The target is a YtkA-like domain-containing protein from Pseudobdellovibrionaceae.

Target sequence: MKNLIFALVFCFSISSLAHEGHHDAPGMVQAPKGGVIKSLEESHIEVVAKGNEVKVYLYSKDLKPADASRFKIKLSAELPRAKKKEALEFKANGNVLESSFDAKGAHRYTLIVNISDSVSGHDDVLKFTVEPRK

Starting nanobody, numbered sequentially along the chain: QVQLQESGGGLVQPGGSLRLSCTASESISKLDFMGWYRQISGKERELVARITIADGSTDYSDSVKGRFTITRDNTKNTVYLQMNSLKRGDTAVYYCNALLQGRLVLEAIWGQGTQVTVSS

A model of the two together, with the target as the first chain:
Amino acid sequence: MKNLIFALVFCFSISSLAHEGHHDAPGMVQAPKGGVIKSLEESHIEVVAKGNEVKVYLYSKDLKPADASRFKIKLSAELPRAKKKEALEFKANGNVLESSFDAKGAHRYTLIVNISDSVSGHDDVLKFTVEPRK
Amino acid sequence: QVQLQESGGGLVQPGGSLRLSCTASESISKLDFMGWYRQISGKERELVARITIADGSTDYSDSVKGRFTITRDNTKNTVYLQMNSLKRGDTAVYYCNALLQGRLVLEAIWGQGTQVTVSS
Repeated sequence: MKNLIFALVFCFSISSLAHEGHHDAPGMVQAPKGGVIKSLEESHIEVVAKGNEVKVYLYSKDLKPADASRFKIKLSAELPRAKKKEALEFKANGNVLESSFDAKGAHRYTLIVNISDSVSGHDDVLKFTVEPRK
Repeated sequence: QVQLQESGGGLVQPGGSLRLSCTASESISKLDFMGWYRQISGKERELVARITIADGSTDYSDSVKGRFTITRDNTKNTVYLQMNSLKRGDTAVYYCNALLQGRLVLEAIWGQGTQVTVSS
């Protein structure tokens, strides 16, 4: 009755290494630019913010750059106590959307990405917490 | 509303050439990009070639570099895709595309598509 220990545990540990990385789990995808990445049905969206700069990177399912013309996109930002969100102007440059937002000293805000993907046929709303002073 | 009219598709033998044209209903000087995408049967629509209207710079997919050339004629509001050394794998519906970057919305404009068939 003492088979609780150790050779089997190491065998399971080795097998567990082979099973790490559930590909379907949200947030398991490594962000190529070191930002915050969120996955959709057929794409990934990564936000990189530095000071007032906001960059939104568009990827296909395999994490290769996705052409911006695949999508219809609006960006907006919302301060923590604001009664309404502010629409953001942006420019596309390849797979990158370039924008800016002055958080006016707030420690964080929500970036809202409204996105339609012609490949999946889905419309999505993604929300990213941005900390402009980090 | 900017509308796009494509022409020049057809049937061609491997190694042959075709020239696609895409004419915009308004001045293309107001667009950010115009380009060509293709949809190979059973695959996603993919970029073929794109031209930045302001400065004429071009971008090509790796599969067409050295064989295809995108050009523009601002006076005719037209872009062209010269397709040389065509291969069976180039068989697709080719779509003209324009990108009008509004201040607050990204949205592409698409033509109806033109069939290119490479077959002997």

All structures and binding outcomes described here are computational estimates, and none has been measured.

## Step 1: R50L

The first replacement, R50L, falls in the binder's CDR2, where the arginine forms a salt bridge with target D67. The variant ranks lower than the starting design, which remains the incumbent. No reliable bound arrangement emerges for it. Leucine cannot pair with a carboxylate, so the missing positive charge is a likely cause.

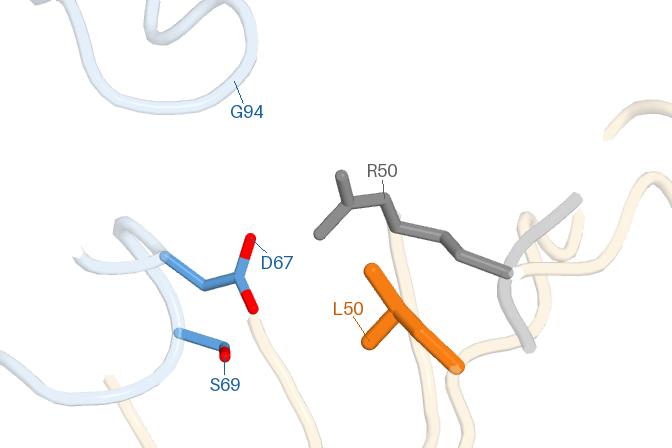
R50L near target D67, S69 and G94, with the old side chain in gray, the new one in orange and target residues in blue. Dashes in these pictures mark polar contacts in a single prediction; the text counts only contacts that most of the models share.

## Step 2: R50K/L99F

R50K/L99F alters the same partner of target D67, together with a CDR3 leucine that has no consistent contact with the target. The pair is predicted to improve binding and becomes the incumbent.

K50 preserves the salt bridge, while F99 rests against target A68 and S69. Elsewhere, binder E44 gains a salt bridge with target R70, and binder L106 loses contact with target I73. The larger ring plausibly reaches surface that leucine could not, but the contributions of the two replacements cannot be separated.

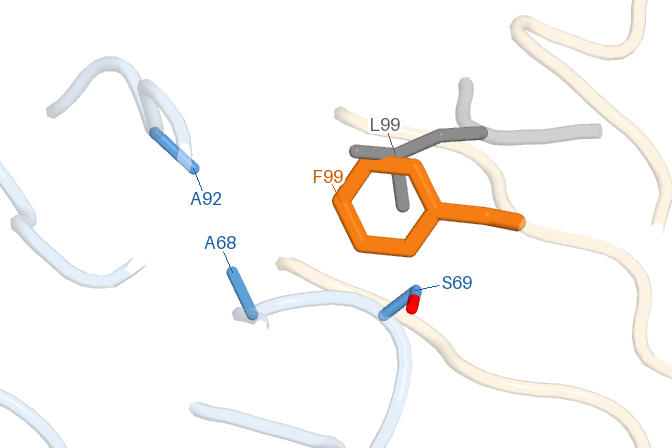
L99F beside target A68, S69 and A92.

## Step 3: Q101L

Q101L replaces a CDR3 glutamine that hydrogen-bonds to the backbone of target F90 and A92 and lies against K91. It ranks far lower, and the incumbent stands. The complex cannot be modelled with confidence. Exposed backbone groups call for a polar partner, and the leucine side chain probably leaves them unsatisfied.

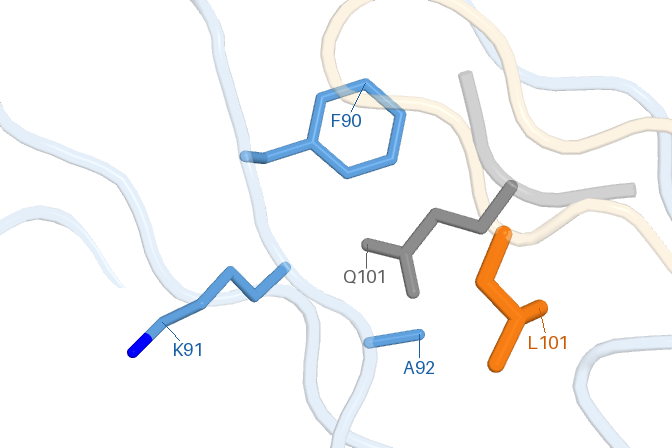
Q101L with target F90, K91 and A92.

## Step 4: L104Y

In the incumbent's CDR3, L104 touches target A87 and E89. The replacement L104Y is expected to help and is carried forward.

Tyrosine extends across target A87, L88 and E89 and adds a hydrogen bond to E89. Nearby, binder L106 leaves target A68 for I73 and A92. A flat ring with a polar edge appears well suited to this loop, where nonpolar surface adjoins an acidic side chain.

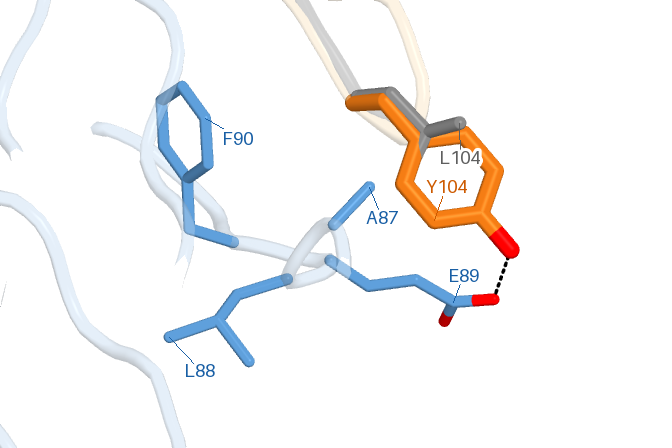
L104Y alongside target A87, L88, E89 and F90.

## Step 5: Q101L with Y104

Q101L is now made in the tyrosine-bearing incumbent, where the glutamine still bonds to the backbone of target F90 and A92 and contacts K91. The replacement is predicted to impair binding severely and is discarded.

This time a complex can be examined: L101 only grazes target A92, and binder L106 shifts from A92 back to A68. The disappearance of the backbone hydrogen bonds supports the interpretation of step 3.

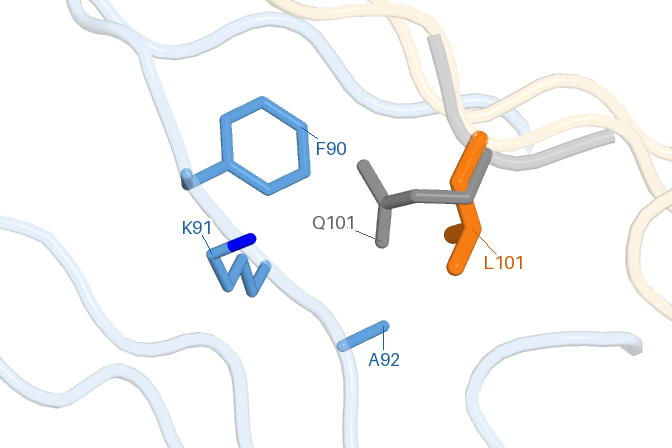
Q101L in the Y104 background, with target F90, K91 and A92.

## Step 6: Q101K

Q101K puts a long, charged side chain in place of the amide that engages target F90, K91 and A92. The variant ranks lower, so the incumbent keeps Q101.

K101 finds no stable partner, and the framework contacts rearrange. Binder Y37 and E44 lose their bonds to target R70, Y37 picks up target D67 as binder L47 leaves it, and in CDR3 A108 gains contact with target S69. Polarity alone seems insufficient at 101. An amide can both donate and accept hydrogen bonds, whereas lysine only donates and may be repelled by target K91.

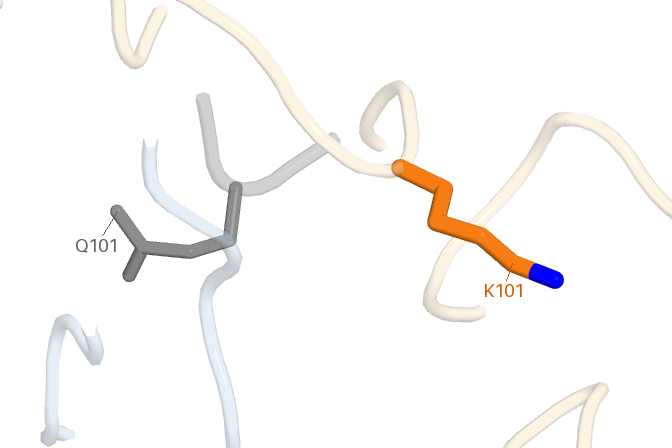
Q101K, with the old binder superposed on the new pose and no target residue close enough to be drawn.

## Step 7: Y104G/L106N

Y104G/L106N changes the tyrosine covering target A87, L88 and E89, and a leucine that contacts target I73, F90, A92 and L97 while pairing with I73 through its backbone. Together they are expected to hurt considerably, and neither is kept. The prediction yields no dependable pose. Removing the ring sacrifices a broad contact surface, although the asparagine could also contribute.

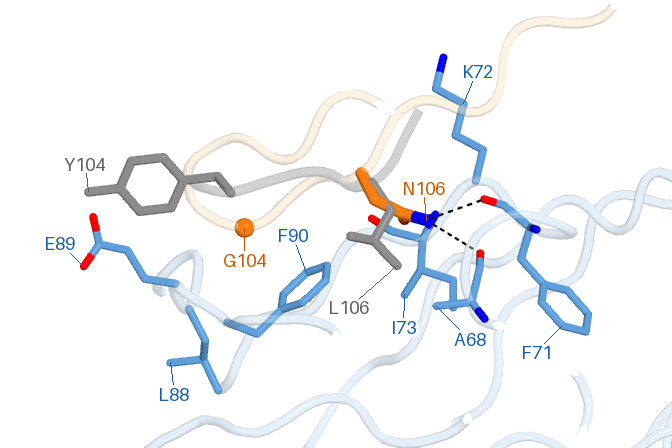
Y104G/L106N with target A68, F71, K72, I73, L88, E89 and F90.

## Step 8: F99H/Y104H

F99H/Y104H substitutes histidine for the ring on target A68 and S69 and for the ring on target A87 to E89. The ranking is essentially unchanged, and the incumbent is retained.

H99 keeps the contacts of phenylalanine, but H104 touches only A87. Binder R103 loses a backbone hydrogen bond with target F90, while binder L106 regains target A68. Smaller aromatic rings thus seem acceptable as a pair, though the contacts do not explain why the losses cost so little.

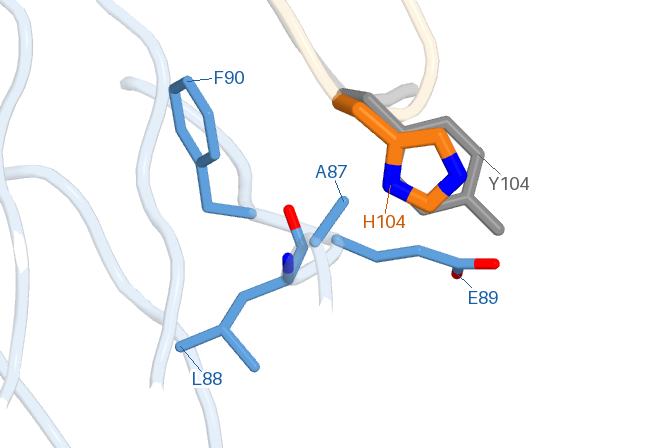
Y104H next to target A87, L88, E89 and F90.

## Step 9: K50Y/Y104N

K50Y/Y104N replaces the lysine paired with target D67 and the tyrosine spanning target A87 to E89. This combination ranks far below the incumbent and is set aside. No convincing complex is obtained. The variant lacks both the positive charge at 50 and the ring at 104, and either loss could be responsible.

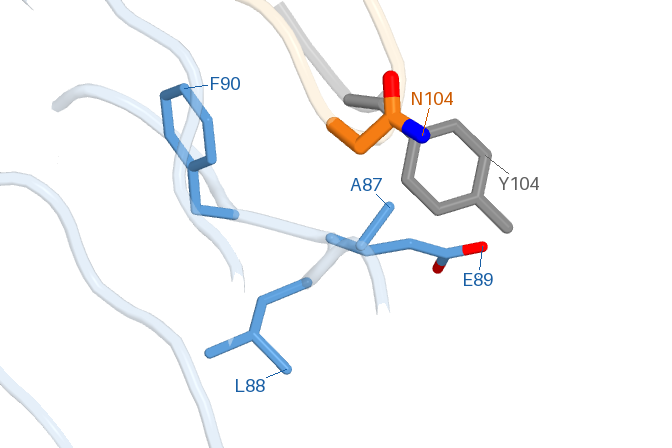
Y104N with target A87, L88, E89 and F90.

## Step 10: Y104W

Y104W enlarges the ring that covers target A87, L88 and E89 and hydrogen-bonds to E89. It is predicted to impair binding, so tyrosine stays.

Tryptophan touches the same residues without forming the hydrogen bond. Since H104 also lacked that bond at little cost, the bulk or shape of the indole may matter as well.

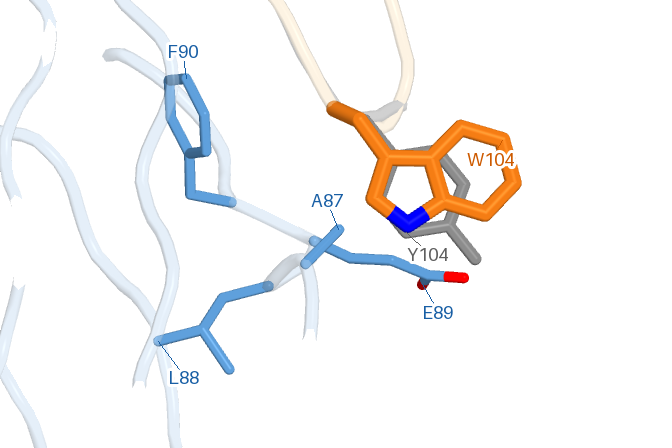
Y104W against target A87, L88, E89 and F90.

## Step 11: F99H/Y104P

F99H/Y104P again changes the side chains resting on target A68 and S69 and on target A87 to E89. The variant ranks much lower and is not adopted. Its placement on the target is uncertain. Because H99 was tolerated alongside H104, suspicion falls on proline, which removes the ring and constrains the CDR3 backbone.

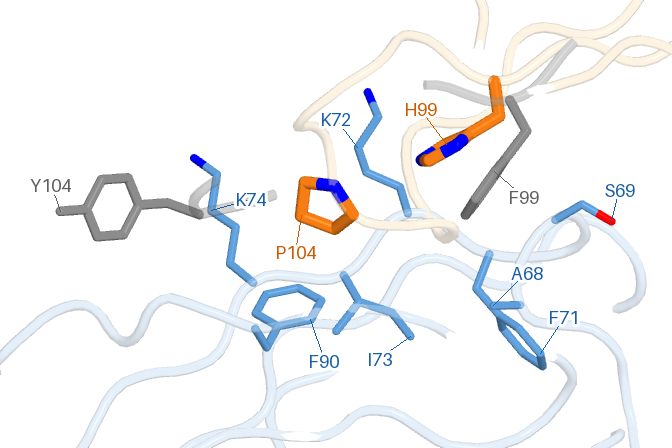
F99H/Y104P superposed on the earlier design's pose, with target A68, S69, F71, K72, I73, K74 and F90.

## Step 12: L106K

L106K introduces a charge where leucine lies against target I73, F90, A92 and L97 and makes a backbone hydrogen bond with I73. The variant ranks higher and becomes the incumbent.

K106 retains the backbone bond, and its side chain runs along target F90 and K91. Binder Q101 meanwhile loses its hydrogen bond to F90 and its contact with K91. These changes do not account for the gain, but they suggest that leucine's hydrophobic contacts are dispensable.

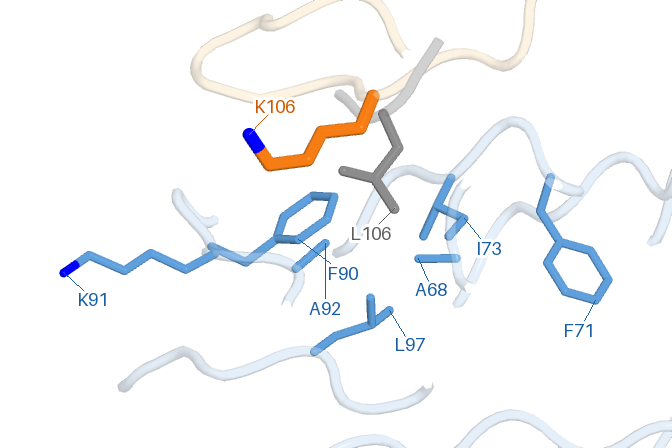
L106K among target A68, F71, I73, F90, K91, A92 and L97.

## Step 13: F99Y

F99Y adds a hydroxyl to the ring that rests on target A68 and S69. The replacement is expected to hurt, and F99 is retained.

Y99 touches the same residues, so the contacts offer no explanation. Given that the polar but smaller histidine was tolerated in step 8, the added length may be the difficulty.

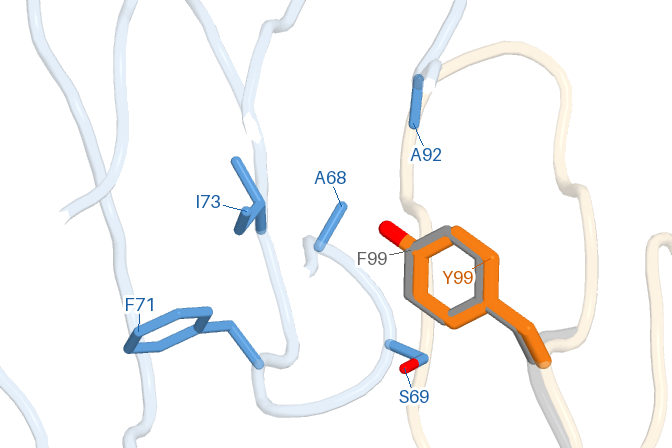
F99Y near target A68, S69, F71, I73 and A92.

## Step 14: Y104I

In the present incumbent, Y104 still covers target A87, L88 and E89, though without its earlier hydrogen bond. Y104I is predicted to impair binding sharply and is dropped.

Isoleucine reaches only A87. The same was true of histidine in a variant that held its rank, so reduced contact is probably not the whole cause. A side chain branched next to the backbone may fit this site less well than a flat ring.

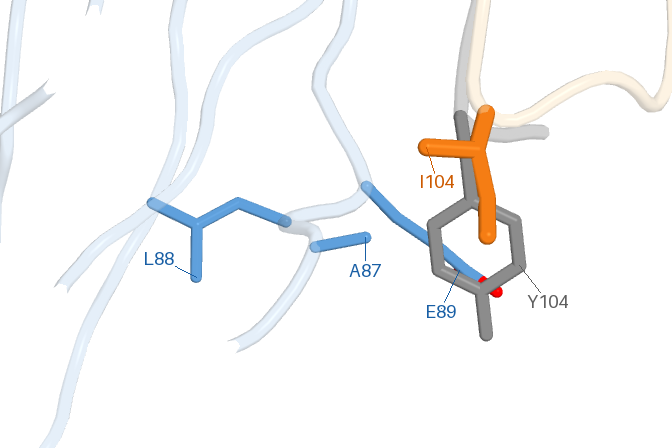
Y104I with target A87, L88 and E89.

## Step 15: F99I

F99I exchanges the ring on target A68 and S69 for a branched aliphatic group. It ranks far lower, leaving the incumbent in place.

I99 contacts only S69, and binder A108 loses its backbone hydrogen bond with target F71. Binder K106 now touches target A68 and bonds to its backbone, and binder Q101 recovers its bond to target F90, but these gains do not compensate. The ring at 99 may both cover A68 and help hold CDR3 against the target strand.

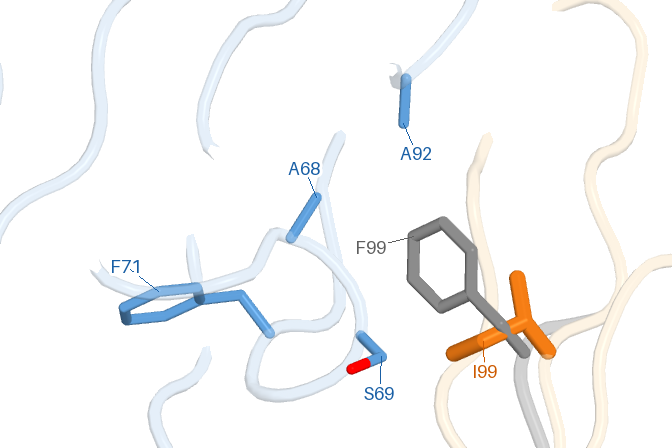
F99I beside target A68, S69, F71 and A92.

## Step 16: R103K

R103K alters a CDR3 arginine that lies against target E89 and forms a salt bridge with it. The variant ranks about level with the incumbent, which is kept.

K103 still touches E89, but the salt bridge is absent. That particular bond therefore seems to contribute little, although a nearby positive charge may still be useful.

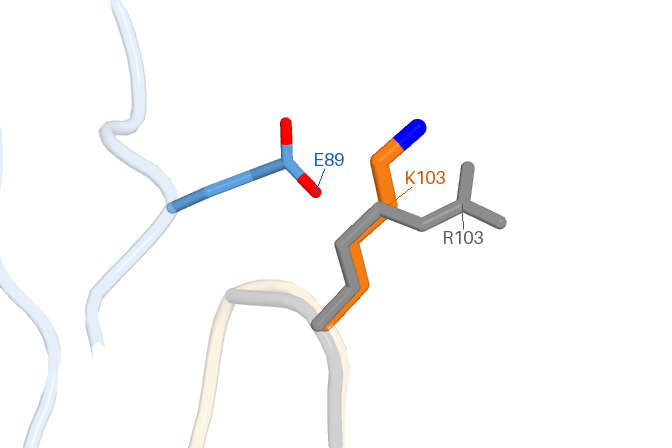
R103K with target E89.

## Step 17: K106G

K106G removes the side chain lying along target F90 and K91, at the position whose backbone pairs with target I73. The replacement is predicted to improve binding and is adopted.

G106 keeps the backbone bond, while binder Q101 regains its hydrogen bond to target F90 and also rests against that residue. A plausible reading is that position 106 serves mainly through its backbone, and that glycine leaves its neighbors more room to settle.

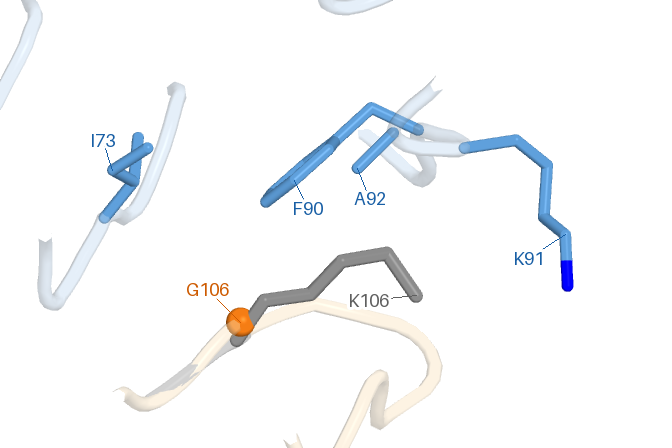
K106G with target I73, F90, K91 and A92.

## The resulting design

The best design carries R50K/L99F/L104Y/L106G. It ranks far higher than the starting nanobody, and its interface is predicted with confidence.

Final sequence: QVQLQESGGGLVQPGGSLRLSCTASESISKLDFMGWYRQISGKERELVAKITIADGSTDYSDSVKGRFTITRDNTKNTVYLQMNSLKRGDTAVYYCNAFLQGRYVGEAIWGQGTQVTVSS

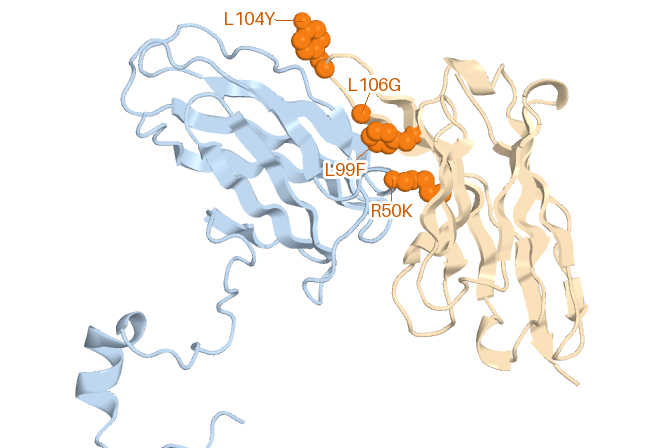
The whole final complex, with the target in pale blue, the binder in pale orange and side chains that differ from the start as orange spheres.

## What the target asks of a binder

The predictions favor a CDR3 that pairs with the target's strand through backbone hydrogen bonds, from binder G106 to target I73 and from binder A108 to target F71. Glycine ranks best of the residues tried at 106, although a side chain can be accommodated. Between these positions, binder V105 lies against target K72 and K74, and binder E107 against K72.

The clearest side-chain preferences are phenylalanine at binder 99, over target A68, S69 and A92; glutamine at 101, bonding to the backbone of target F90 and A92; and tyrosine at 104, across target A87 to E89. A positive residue is favored at binder 50, opposite target D67, while arginine and lysine serve about equally at 103, beside target E89. Binder Y37, E44, L47, N97 and W110 complete the modelled interface around target D67, S69, R70 and S118, but their preferences remain untested.

The changes expected to hurt are loss of the charge at 50, leucine or lysine at 101, isoleucine at either aromatic position, and larger rings in the form of tyrosine at 99 or tryptophan at 104. Glycine, asparagine and proline at 104 also appear unfavorable, though each is seen only in combination with another replacement.